# Meeting a Bacterial CRM Domain: A Nanobody Interface, Position by Position

Start with one residue: a phenylalanine held in a loop, just after a glycine, on the surface of a small bacterial protein. Large greasy side chains are usually buried, so an exposed one gives a binder something unusual to work with. What should a nanobody place against it, and against the charged and polar residues around it?

The target is a CRM domain-containing protein from Bacteria; CRM domains are known as RNA-binding modules. The binder is a nanobody, a single antibody domain that makes contact mainly through three loops, CDR1, CDR2 and CDR3. Every structure and every binding effect described here is computed, read from a model's own assessment of the interface it predicts, and none has been measured.

Target sequence: MPLTPKQKQTLKAQAHALHPIVLIGNNGFTDNVKKEIETGLEAHELIKIRMQQTDRESRKETFKMICDTVHAEAIQLVGKVGILYRESARKNKVKK

Starting nanobody sequence: EVQLVESGGGLVQAGGSLRLSCVASGITVSSHTMAWYRQPPGNERDWVATIIDGGTYYADSVKGRFTVSRDNAKNTLYLQMNSLEPEDTATYYCWDGNNHIWGQGTLVTVSS

Modelled complex:
């Protein structure tokens, strides 16, 4: 489900206070990293991750692949920090 | 030096099947996160599938029709495409997510 520009702006503001909960190390996007991200998205819907890669283009490509693979919206990538969002049934109980 | 070479593209009628291959050198395919992307004519590159050590993952538009796999002995990544639709027409690229290397692509055209 695509987010509207207004929804993205709201999510960026909400993400400001978050701390990264997943670190993408030099081994990149591994299955263990994927599982950590899935757990975070299911629990919190909006999460922040940190990528250790020094090359900006590599960080952009890795972030895009992560969001694609876990079916998450790419909210923002600033420096080494990526913000991604995926609606979770676990957290979505009040949206009826 | 890492190289990825895609092959297996061609012209196929809607409903048909193709298998794409991506032969890798300079890496061991089974130890890397690998992906297939596609670029429809005049459009941006879209994600198709990812294969990681613990599993395979697919875009909604291809789930159930496409299967990504690998043959470690041949150091080759595959994309089996079934029930092809005209909307699947694109240049298909394999991607090594560990080294950020793309192949040169193989064209798939699905006629209606």
């Amino acid at each position: 489900m695509p987010l509207t520009p207004k929804q993205k702006q709201t999510l960026k503001a909400q993400a400001h206070a978050l701390h990264p909960i997943v670190l993408i190390g030099n081994n990149g996007f591994t299955d263990n990293v994927k599982k950590e991200i899935e757990t975070g998205l299911e629990a919190h819907e909006l999460i922040k991750i940190r990528m250790q890669q020094t090359d900006r283009e590599s960080r952009k490509e890795t972030f895009k692949m992560i969001c694609d693979t876990v079916h998450a919206e790419a909210i923002q990538l600033v420096g080494k920090v990526g913000i991604l969002y995926r609606e979770s049934a676990r957290k979505n109980k009040v949206k009826k | 030096e890492v190289q990825l070479v895609e092959s297996g593209g061609g012209l196929v009628q809607a409903g048909g099947s193709l298998r794409l291959s991506c032969v890798a050198s300079g890496i061991t395919v089974s130890s890397h996160t690998m992906a297939w992307y596609r670029q429809p004519p005049g459009n941006e590159r879209d994600w198709v599938a990812t294969i990681i050590d613990g599993g395979t993952y697919y875009a909604d538009s291809v789930k159930g029709r496409f299967t990504v796999s690998r043959d470690n002995a041949k150091n080759t990544l595959y994309l089996q495409m079934n029930s092809l639709e005209p909307e699947d027409t694109a240049t298909y690229y394999c991607w090594d997510g560990n080294n950020h290397i793309w192949g040169q692509g193989t064209l798939v055209t699905v006629s209606s």

Both chains are numbered sequentially from their first residue, so the nanobody numbers do not follow an antibody scheme. The exposed phenylalanine is the target's Phe29. Near it lie Asp31 and Lys34, and across the site a second helical stretch offers Glu61, Met65 and Thr69. In the starting design, the binder's Thr33 and Ile52 sit by Phe29, Tyr57 reaches Asp31, and His100 meets Ser58, Glu61 and Thr62. Each mutant below is compared with the parent, meaning the best design so far.

## The phenylalanine loop, seen from CDR1 and CDR2

What does a ring do at the centre of CDR1? The mutation is threonine 33 to phenylalanine. In the parent, the Thr33 side chain hydrogen-bonds to the backbone of the target's Phe29 and rests on Met65.

Prediction: the mutant is predicted to improve binding, and it becomes the parent. Phe33 gives up the hydrogen bond but lies against Phe29, Met65 and Ile66. The likely reason is that a large aromatic side chain suits these greasy neighbours better than a small polar one.

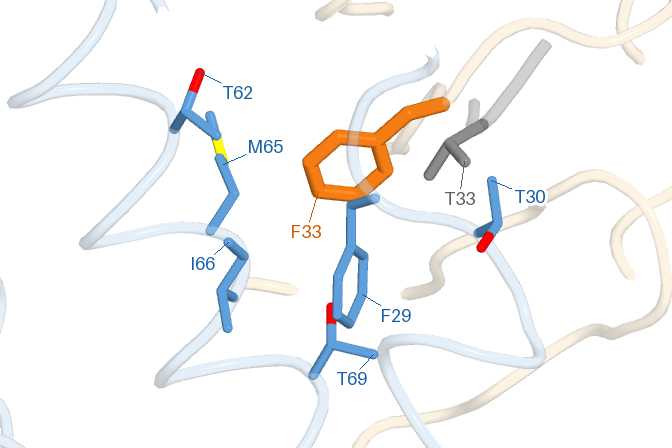
Close-up of threonine 33 to phenylalanine, with the old side chain in gray, the new one in orange and the target's Phe29, Thr30, Thr62, Met65, Ile66 and Thr69 in blue. In every panel, a dashed line is a polar contact in that particular model; the text counts only contacts that most of the models share.

Should CDR2 be greasy here too? Ile52 of the binder touches the target's Phe29, Asp31 and Lys34. The mutation is isoleucine 52 to threonine, which is smaller and carries a hydroxyl.

Prediction: this mutant, too, is predicted to improve binding, and the mutation is carried forward. Thr52 keeps its contact with Phe29 and gains a hydrogen bond to Asp31, while the neighbouring Asp53 now touches Thr30 and hydrogen-bonds to the backbone of Asp31. Plausibly, a polar side chain is a better partner for the charged Asp31 than a purely greasy one.

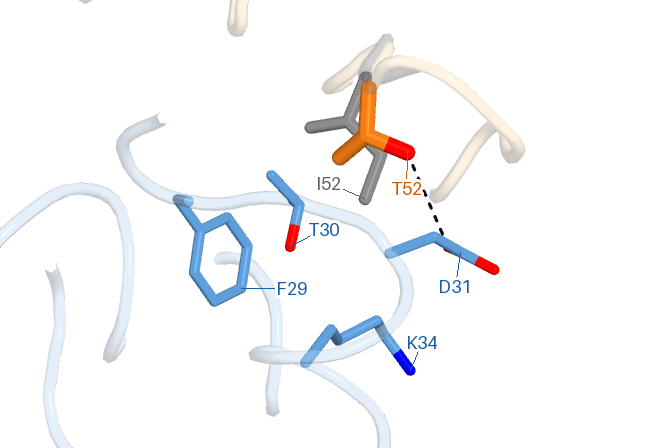
Close-up of isoleucine 52 to threonine, with the target's Phe29, Thr30, Asp31 and Lys34.

Could position 33 be long and polar? The mutation is phenylalanine 33 to glutamine, replacing a ring that rests on Phe29 and Met65.

Prediction: the mutant is predicted to impair binding severely, and the parent stands. The model finds no arrangement it trusts, so there are no new contacts to interpret. Glutamine's polar amide is probably a poor substitute for an aromatic ring beside Phe29 and Met65.

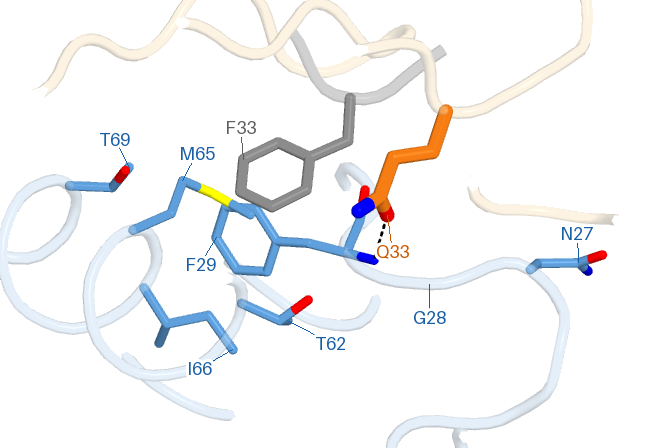
Close-up of phenylalanine 33 to glutamine, with the target's Asn27, Gly28, Phe29, Thr62, Met65, Ile66 and Thr69.

If a hydrogen bond to Asp31 is useful, will any small polar residue at position 52 do? The mutation is threonine 52 to asparagine. Thr52 touches Phe29 and hydrogen-bonds to Asp31.

Prediction: binding is predicted to be strongly impaired, and the parent is kept. Again the modelled complex is too uncertain to read. Asparagine can also form hydrogen bonds, so polarity alone does not seem to be enough; it lacks threonine's methyl group, which may matter next to Phe29.

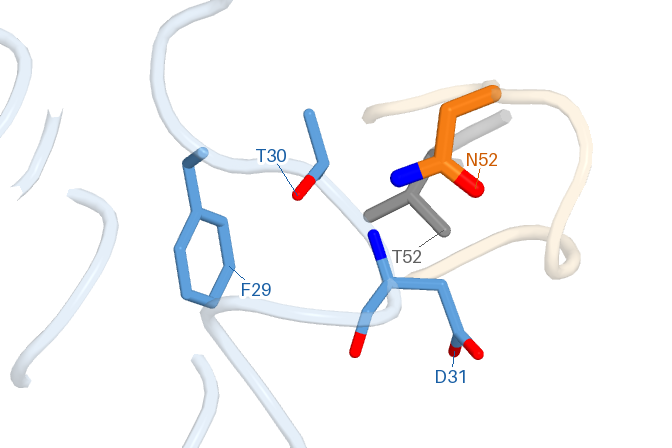
Close-up of threonine 52 to asparagine, with the target's Phe29, Thr30 and Asp31.

Does position 33 need a ring, or merely grease? The mutation is phenylalanine 33 to isoleucine, which stays hydrophobic but loses the aromatic ring that meets Phe29 and Met65.

Prediction: the mutant is predicted to impair binding by a wide margin, so Phe33 stays. No dependable pose emerges. The inference is that being hydrophobic is not sufficient here, and that the larger, flat aromatic group matters.

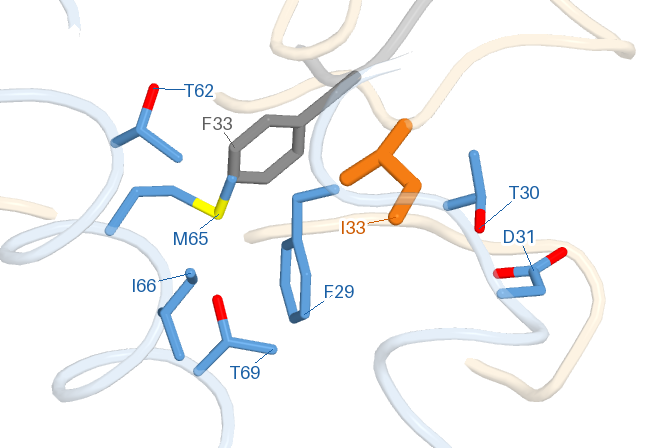
Close-up of phenylalanine 33 to isoleucine, with the target's Phe29, Thr30, Asp31, Thr62, Met65, Ile66 and Thr69.

## Asp31, Lys34 and the CDR3 side

Now move along CDR2. Tyr57 of the binder hydrogen-bonds to the target's Asp31 and lies against Lys34 and Thr69. What if the mutation is tyrosine 57 to glutamine, keeping polarity but not the ring?

Prediction: the mutant is predicted to impair binding greatly, and it is not adopted. The model cannot place the complex with confidence. Glutamine can still hydrogen-bond, so the missing aromatic surface is the likelier loss.

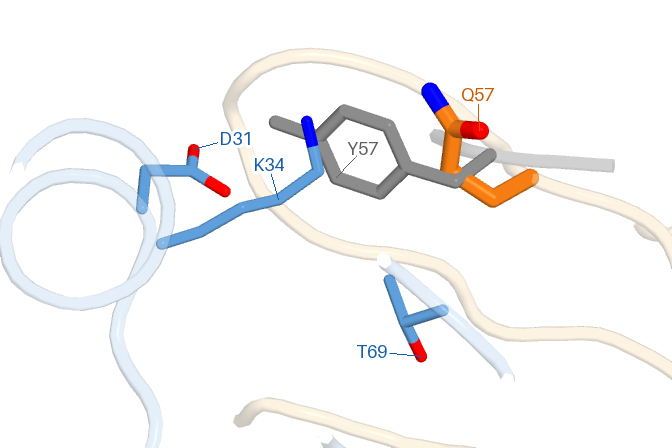
Close-up of tyrosine 57 to glutamine, with the target's Asp31, Lys34 and Thr69.

What do two mutations do together, threonine 56 to alanine in CDR2 and histidine 100 to asparagine in CDR3? Thr56 has no lasting contact with the target. His100, in the current parent, touches only Ser58.

Prediction: the pair is predicted to improve binding, and both mutations enter the parent. Ala56 still touches nothing, while Asn100 meets Ser58 and Glu61. Elsewhere Thr50 gains contact with Met65, but Trp95 and Trp102 each lose a hydrogen bond to Glu61. With gains and losses mixed, the contacts do not settle the reason, and neither mutation can be credited separately.

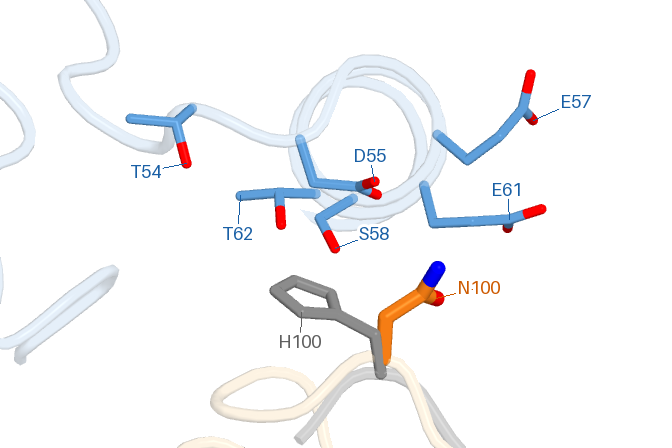
Close-up of histidine 100 to asparagine, with the target's Thr54, Asp55, Glu57, Ser58, Glu61 and Thr62.

Can a change in CDR1 be paired with a bigger ring in CDR2? The mutations are phenylalanine 33 to serine and tyrosine 57 to tryptophan. Phe33 now touches Gly28, Phe29, Thr62 and Met65; Tyr57 keeps its hydrogen bond to Asp31 and its contacts with Lys34 and Thr69.

Prediction: together they are predicted to impair binding badly, and the parent remains. The Ser33 side chain hydrogen-bonds to the backbone of Phe29 but has no other contact. Trp57 covers Asp31, Lys34 and Thr69 without the hydrogen bond. Thr50, Thr52 and Asp53 also lose contacts. Serine's small size probably leaves the greasy patch uncovered, though the pair cannot show how much each mutation costs.

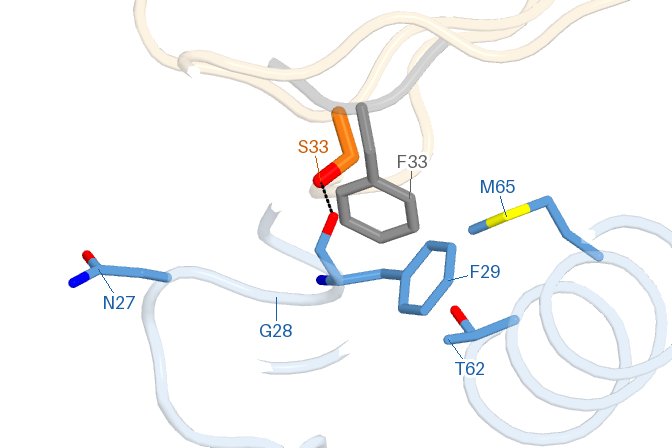
Close-up of phenylalanine 33 to serine, with the target's Asn27, Gly28, Phe29, Thr62 and Met65.

What about a CDR3 position that touches nothing? The mutation is asparagine 99 to arginine, and Asn99 makes no steady contact with the target.

Prediction: the mutant is predicted to impair binding, plainly but not drastically, and the parent is unchanged. Arg99 makes no steady contact either, so the interface offers no explanation.

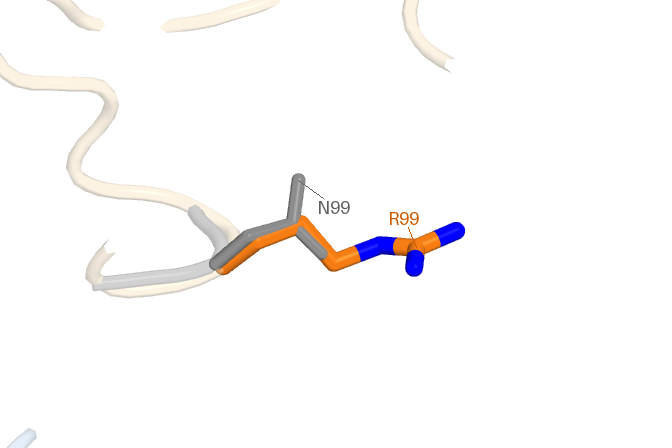
Close-up of asparagine 99 to arginine, where no target residue is close enough to be drawn.

Since tyrosine serves at position 57, might it serve at 52? The mutation is threonine 52 to tyrosine. Thr52 touches Phe29 and both touches and hydrogen-bonds to Asp31.

Prediction: the mutant is predicted to impair binding severely, leaving Thr52 in place. The modelled pose is not reliable enough to describe. Tyrosine also has a hydroxyl, so the suspect is its size.

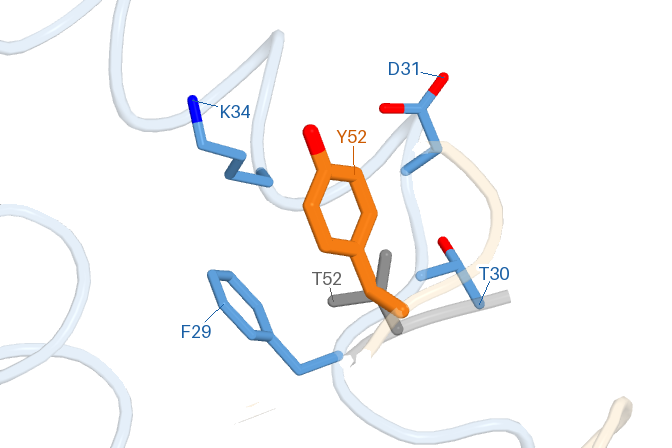
Close-up of threonine 52 to tyrosine, with the target's Phe29, Thr30, Asp31 and Lys34.

## Between the loop and the Met65 helix

How much can one hydroxyl matter? The mutation is tyrosine 57 to phenylalanine, which keeps the ring and removes the group that hydrogen-bonds to Asp31. Tyr57 also touches Lys34 and Thr69.

Prediction: binding is predicted to be strongly impaired, and Tyr57 is retained. Phe57 lies against Phe29, Thr30, Asp31 and Lys34, so it is hardly short of contacts. Tyr37 and Trp47 even gain some, with Glu61 and Met65 respectively, but Thr50 loses its hold on Thr69 and Thr52 its contact with Phe29. The lost hydrogen bond to Asp31 is the simplest explanation.

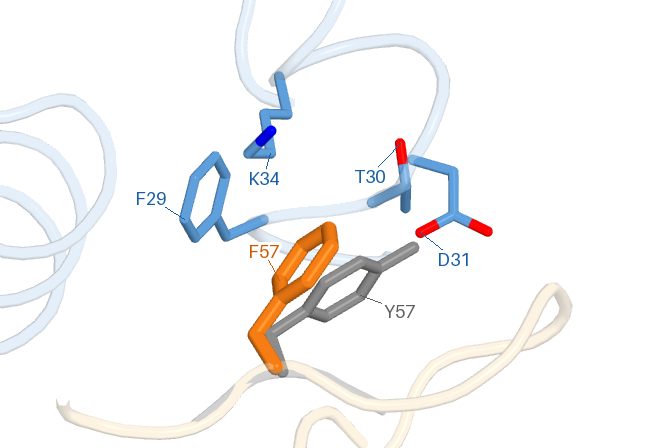
Close-up of tyrosine 57 to phenylalanine, with the old binder laid onto the new pose and the target's Phe29, Thr30, Asp31 and Lys34.

The starting design has threonine at position 33. How does it fare in the present parent? The mutation is phenylalanine 33 to threonine, replacing a ring that touches Gly28, Phe29, Thr62 and Met65.

Prediction: the mutant is predicted to impair binding by a large amount, and Phe33 stays. Thr33 hydrogen-bonds to the backbone of Phe29 and touches Met65, much as in the starting design, but the whole pose shifts and Asp53 loses Thr30. One hydrogen bond probably does not make up for the lost aromatic surface.

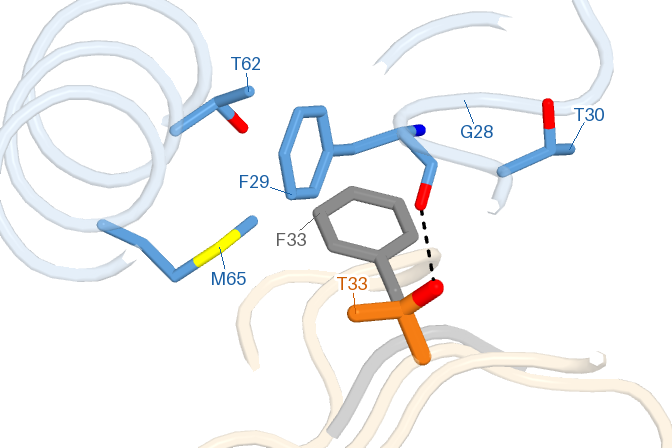
Close-up of phenylalanine 33 to threonine, with the target's Gly28, Phe29, Thr30, Thr62 and Met65.

What follows when a greasier CDR2 residue meets a bulkier CDR3 one? The mutations are threonine 50 to leucine and glycine 97 to histidine. Thr50 touches Met65 and Thr69 and hydrogen-bonds to Thr69; Gly97 only grazes Gln53 and Thr62.

Prediction: the pair is predicted to impair binding severely, so neither mutation is kept. The model offers no trustworthy pose. Leucine cannot supply the side-chain hydrogen bond to Thr69, and histidine adds bulk where there was none, but which matters more remains open.

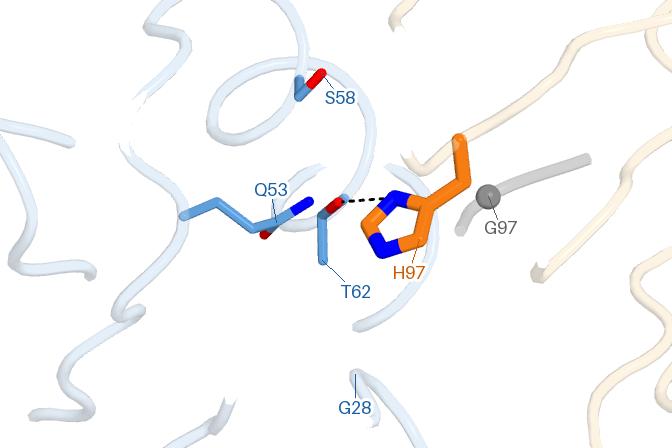
Close-up of glycine 97 to histidine, with the target's Gly28, Gln53, Ser58 and Thr62.

Can the charge at position 53 be reversed? The mutation is aspartate 53 to arginine. The Asp53 side chain hydrogen-bonds to the backbone of Asp31, and the residue touches Thr30.

Prediction: the mutant is predicted to impair binding greatly, and Asp53 remains. No confident arrangement is available to compare. Arginine is longer and positively charged, so it probably cannot take over the role of a compact, acidic side chain.

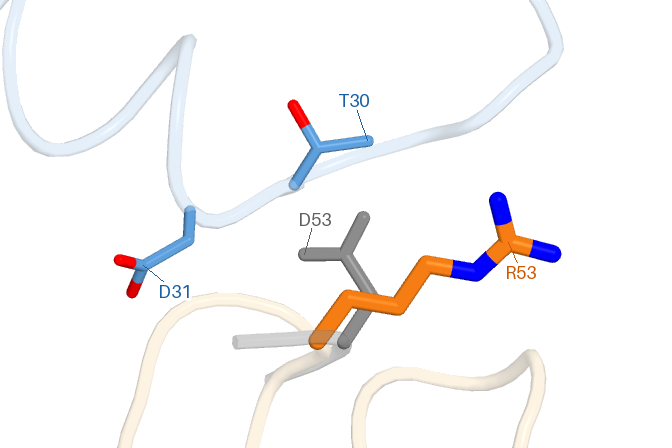
Close-up of aspartate 53 to arginine, with the variant laid onto the earlier design's pose and the target's Thr30 and Asp31.

Does the answer at position 33 depend on the rest of the binder? The mutation phenylalanine 33 to isoleucine is tested again, now with Ala56 and Asn100 present. The ring touches Gly28, Phe29, Thr62 and Met65.

Prediction: the mutant is again predicted to impair binding severely, and the parent holds. Once more the pose is too doubtful to read. The same inference applies: isoleucine is greasy, but it is not aromatic.

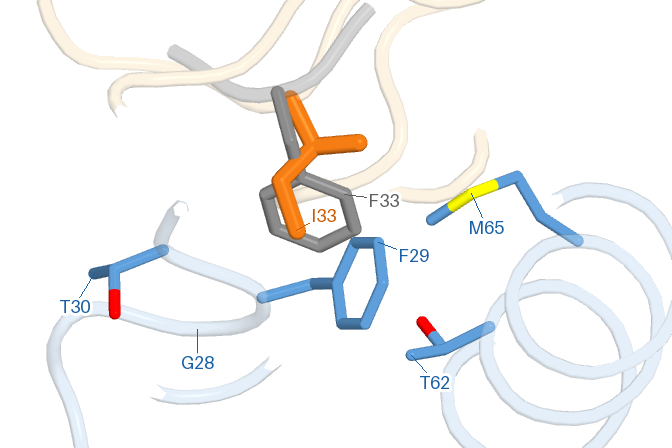
Close-up of phenylalanine 33 to isoleucine, with the variant laid onto the earlier design's pose and the target's Gly28, Phe29, Thr30, Thr62 and Met65.

## CDR2 along the helix, and the rim of CDR1

Does a residue at the margin matter? The mutation is tyrosine 58 to asparagine, and Tyr58 makes only marginal contact with the target's His71.

Prediction: the mutant is predicted to impair binding, though not as drastically as many others, and it is set aside. Asn58 has the same marginal contact with His71, so the contacts do not account for the loss.

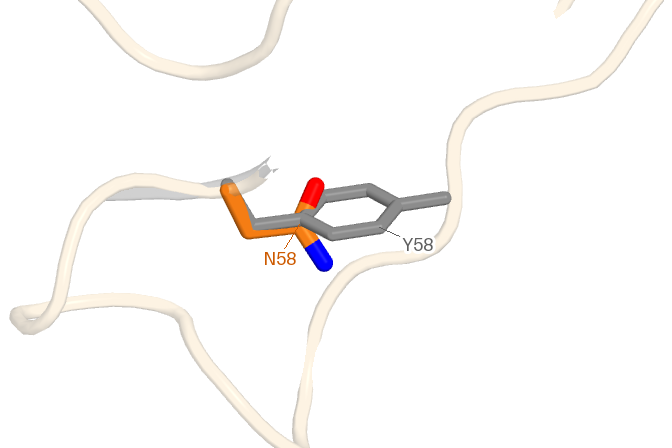
Close-up of tyrosine 58 to asparagine, where no target residue is close enough to be drawn.

Would a positive charge suit Asp31? The mutation is tyrosine 57 to lysine. Tyr57 hydrogen-bonds to Asp31, but it also lies against Lys34 and Thr69.

Prediction: the mutant is predicted to impair binding heavily, and Tyr57 stays. The modelled complex is unreliable. Lysine has no ring, and its charge would sit near the target's own Lys34, which is a likely source of repulsion.

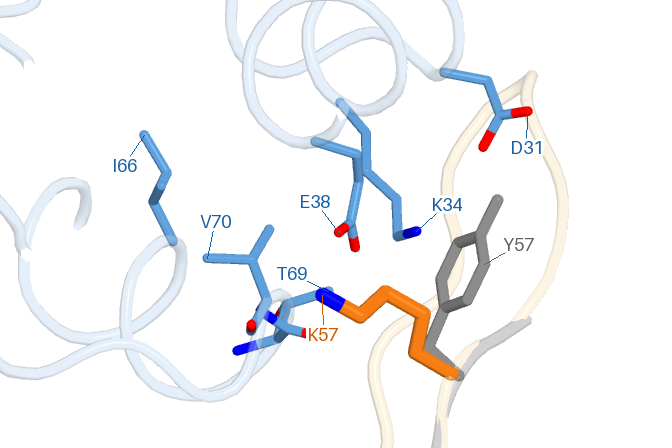
Close-up of tyrosine 57 to lysine, with the variant laid onto the earlier design's pose and the target's Asp31, Lys34, Glu38, Ile66, Thr69 and Val70.

What if CDR2 becomes greasier at two points? The mutations are threonine 52 to valine and tyrosine 57 to tryptophan. Thr52 touches Phe29 and Asp31 and hydrogen-bonds to Asp31; Tyr57 hydrogen-bonds to Asp31 and covers Lys34 and Thr69.

Prediction: the pair is predicted to impair binding strongly, and the parent is kept. Val52 only grazes Phe29, while Trp57 spreads over Phe29, Asp31, Lys34 and Thr69. Tyr37 gains Glu61 and Trp47 gains Met65, but Thr50 loses Thr69 and Asp53 loses Thr30. Both side-chain hydrogen bonds to Asp31 are gone, which is a reasonable explanation for the pair, not for either mutation alone.

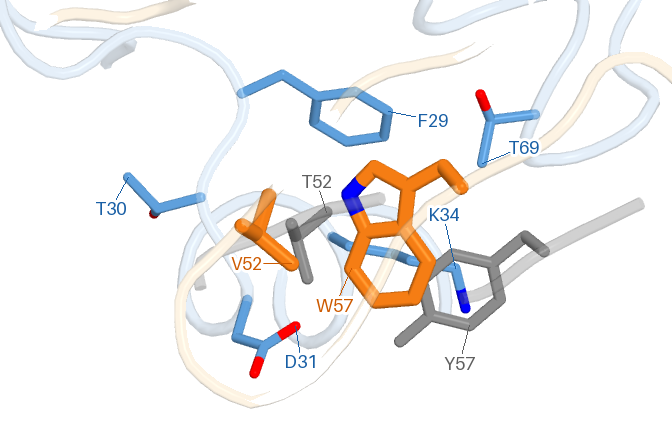
Close-up of threonine 52 to valine and tyrosine 57 to tryptophan, with the target's Phe29, Thr30, Asp31, Lys34 and Thr69.

Can a residue that never meets the target still count? The mutation is valine 29 to isoleucine in CDR1, and Val29 has no steady contact.

Prediction: the mutant is predicted to improve binding, and it becomes the parent. Ile29 makes no steady contact either; the one recorded gain is Trp95 of CDR3 touching Thr62. The extra bulk may act indirectly, through the binder's own packing, but the contacts do not establish this.

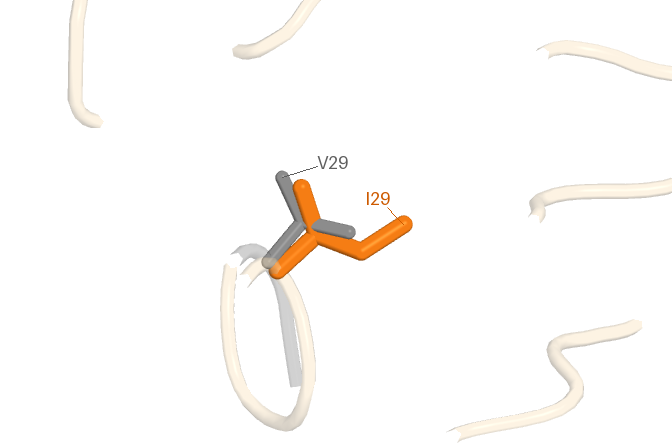
Close-up of valine 29 to isoleucine, where no target residue is close enough to be drawn.

## The finished interface

The best design overall is this last parent. It carries isoleucine 29, phenylalanine 33, threonine 52, alanine 56 and asparagine 100, and it is predicted to bind far better than the starting design.

Final nanobody sequence: EVQLVESGGGLVQAGGSLRLSCVASGITISSHFMAWYRQPPGNERDWVATITDGGAYYADSVKGRFTVSRDNAKNTLYLQMNSLEPEDTATYYCWDGNNNIWGQGTLVTVSS

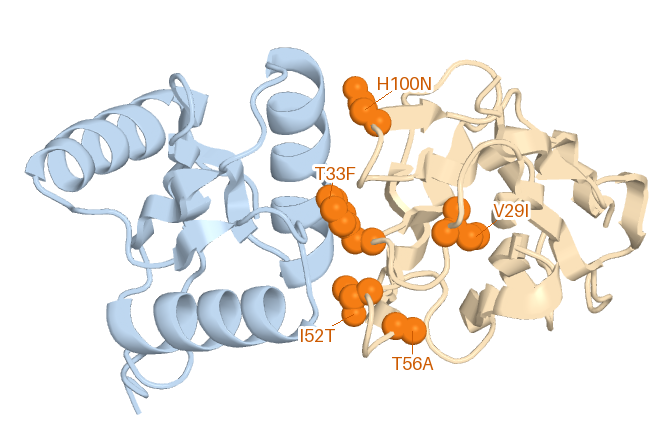
The whole final complex, with the target in pale blue, the binder in pale orange and the side chains that differ from the start shown as orange spheres.

## What this target wants from a binder

The predictions favor an aromatic side chain against Phe29 and Met65. At binder position 33, phenylalanine is preferred to threonine, glutamine and isoleucine, each tested alone; serine also fails, but only in a pair. A hydrogen bond to the loop backbone does not replace the ring.

Around Asp31, they favor hydrogen-bonding side chains of the right size. Position 52 does best with threonine: isoleucine, asparagine and tyrosine all score as worse choices, and valine fails in company with another mutation. Position 57 wants both the ring and the hydroxyl of tyrosine, since phenylalanine, glutamine and lysine each fall well short, while tryptophan is seen only in losing pairs. Position 53 favors aspartate over arginine, on a single comparison.

Towards the second helix, Thr50 hydrogen-bonds to Thr69, and leucine there is a poor prospect, though it is tested only alongside a change at Gly97. Asparagine at 100 appears in a favorable pair with alanine 56, so its own share is unknown. Arg45 forms a salt bridge with Glu61, Trp47 covers Asp68, Thr69 and His71, and Trp95 covers Glu61, Thr62 and Met65; none of these three is varied, so their importance is only presumed.

What is best avoided, then, is losing the ring at 33, giving up the hydrogen bonds to Asp31, or bringing positive charge to positions 53 and 57. Positions with little or no contact deserve attention too: changes at 29, 58 and 99 all shift the prediction, for reasons the contacts leave unexplained.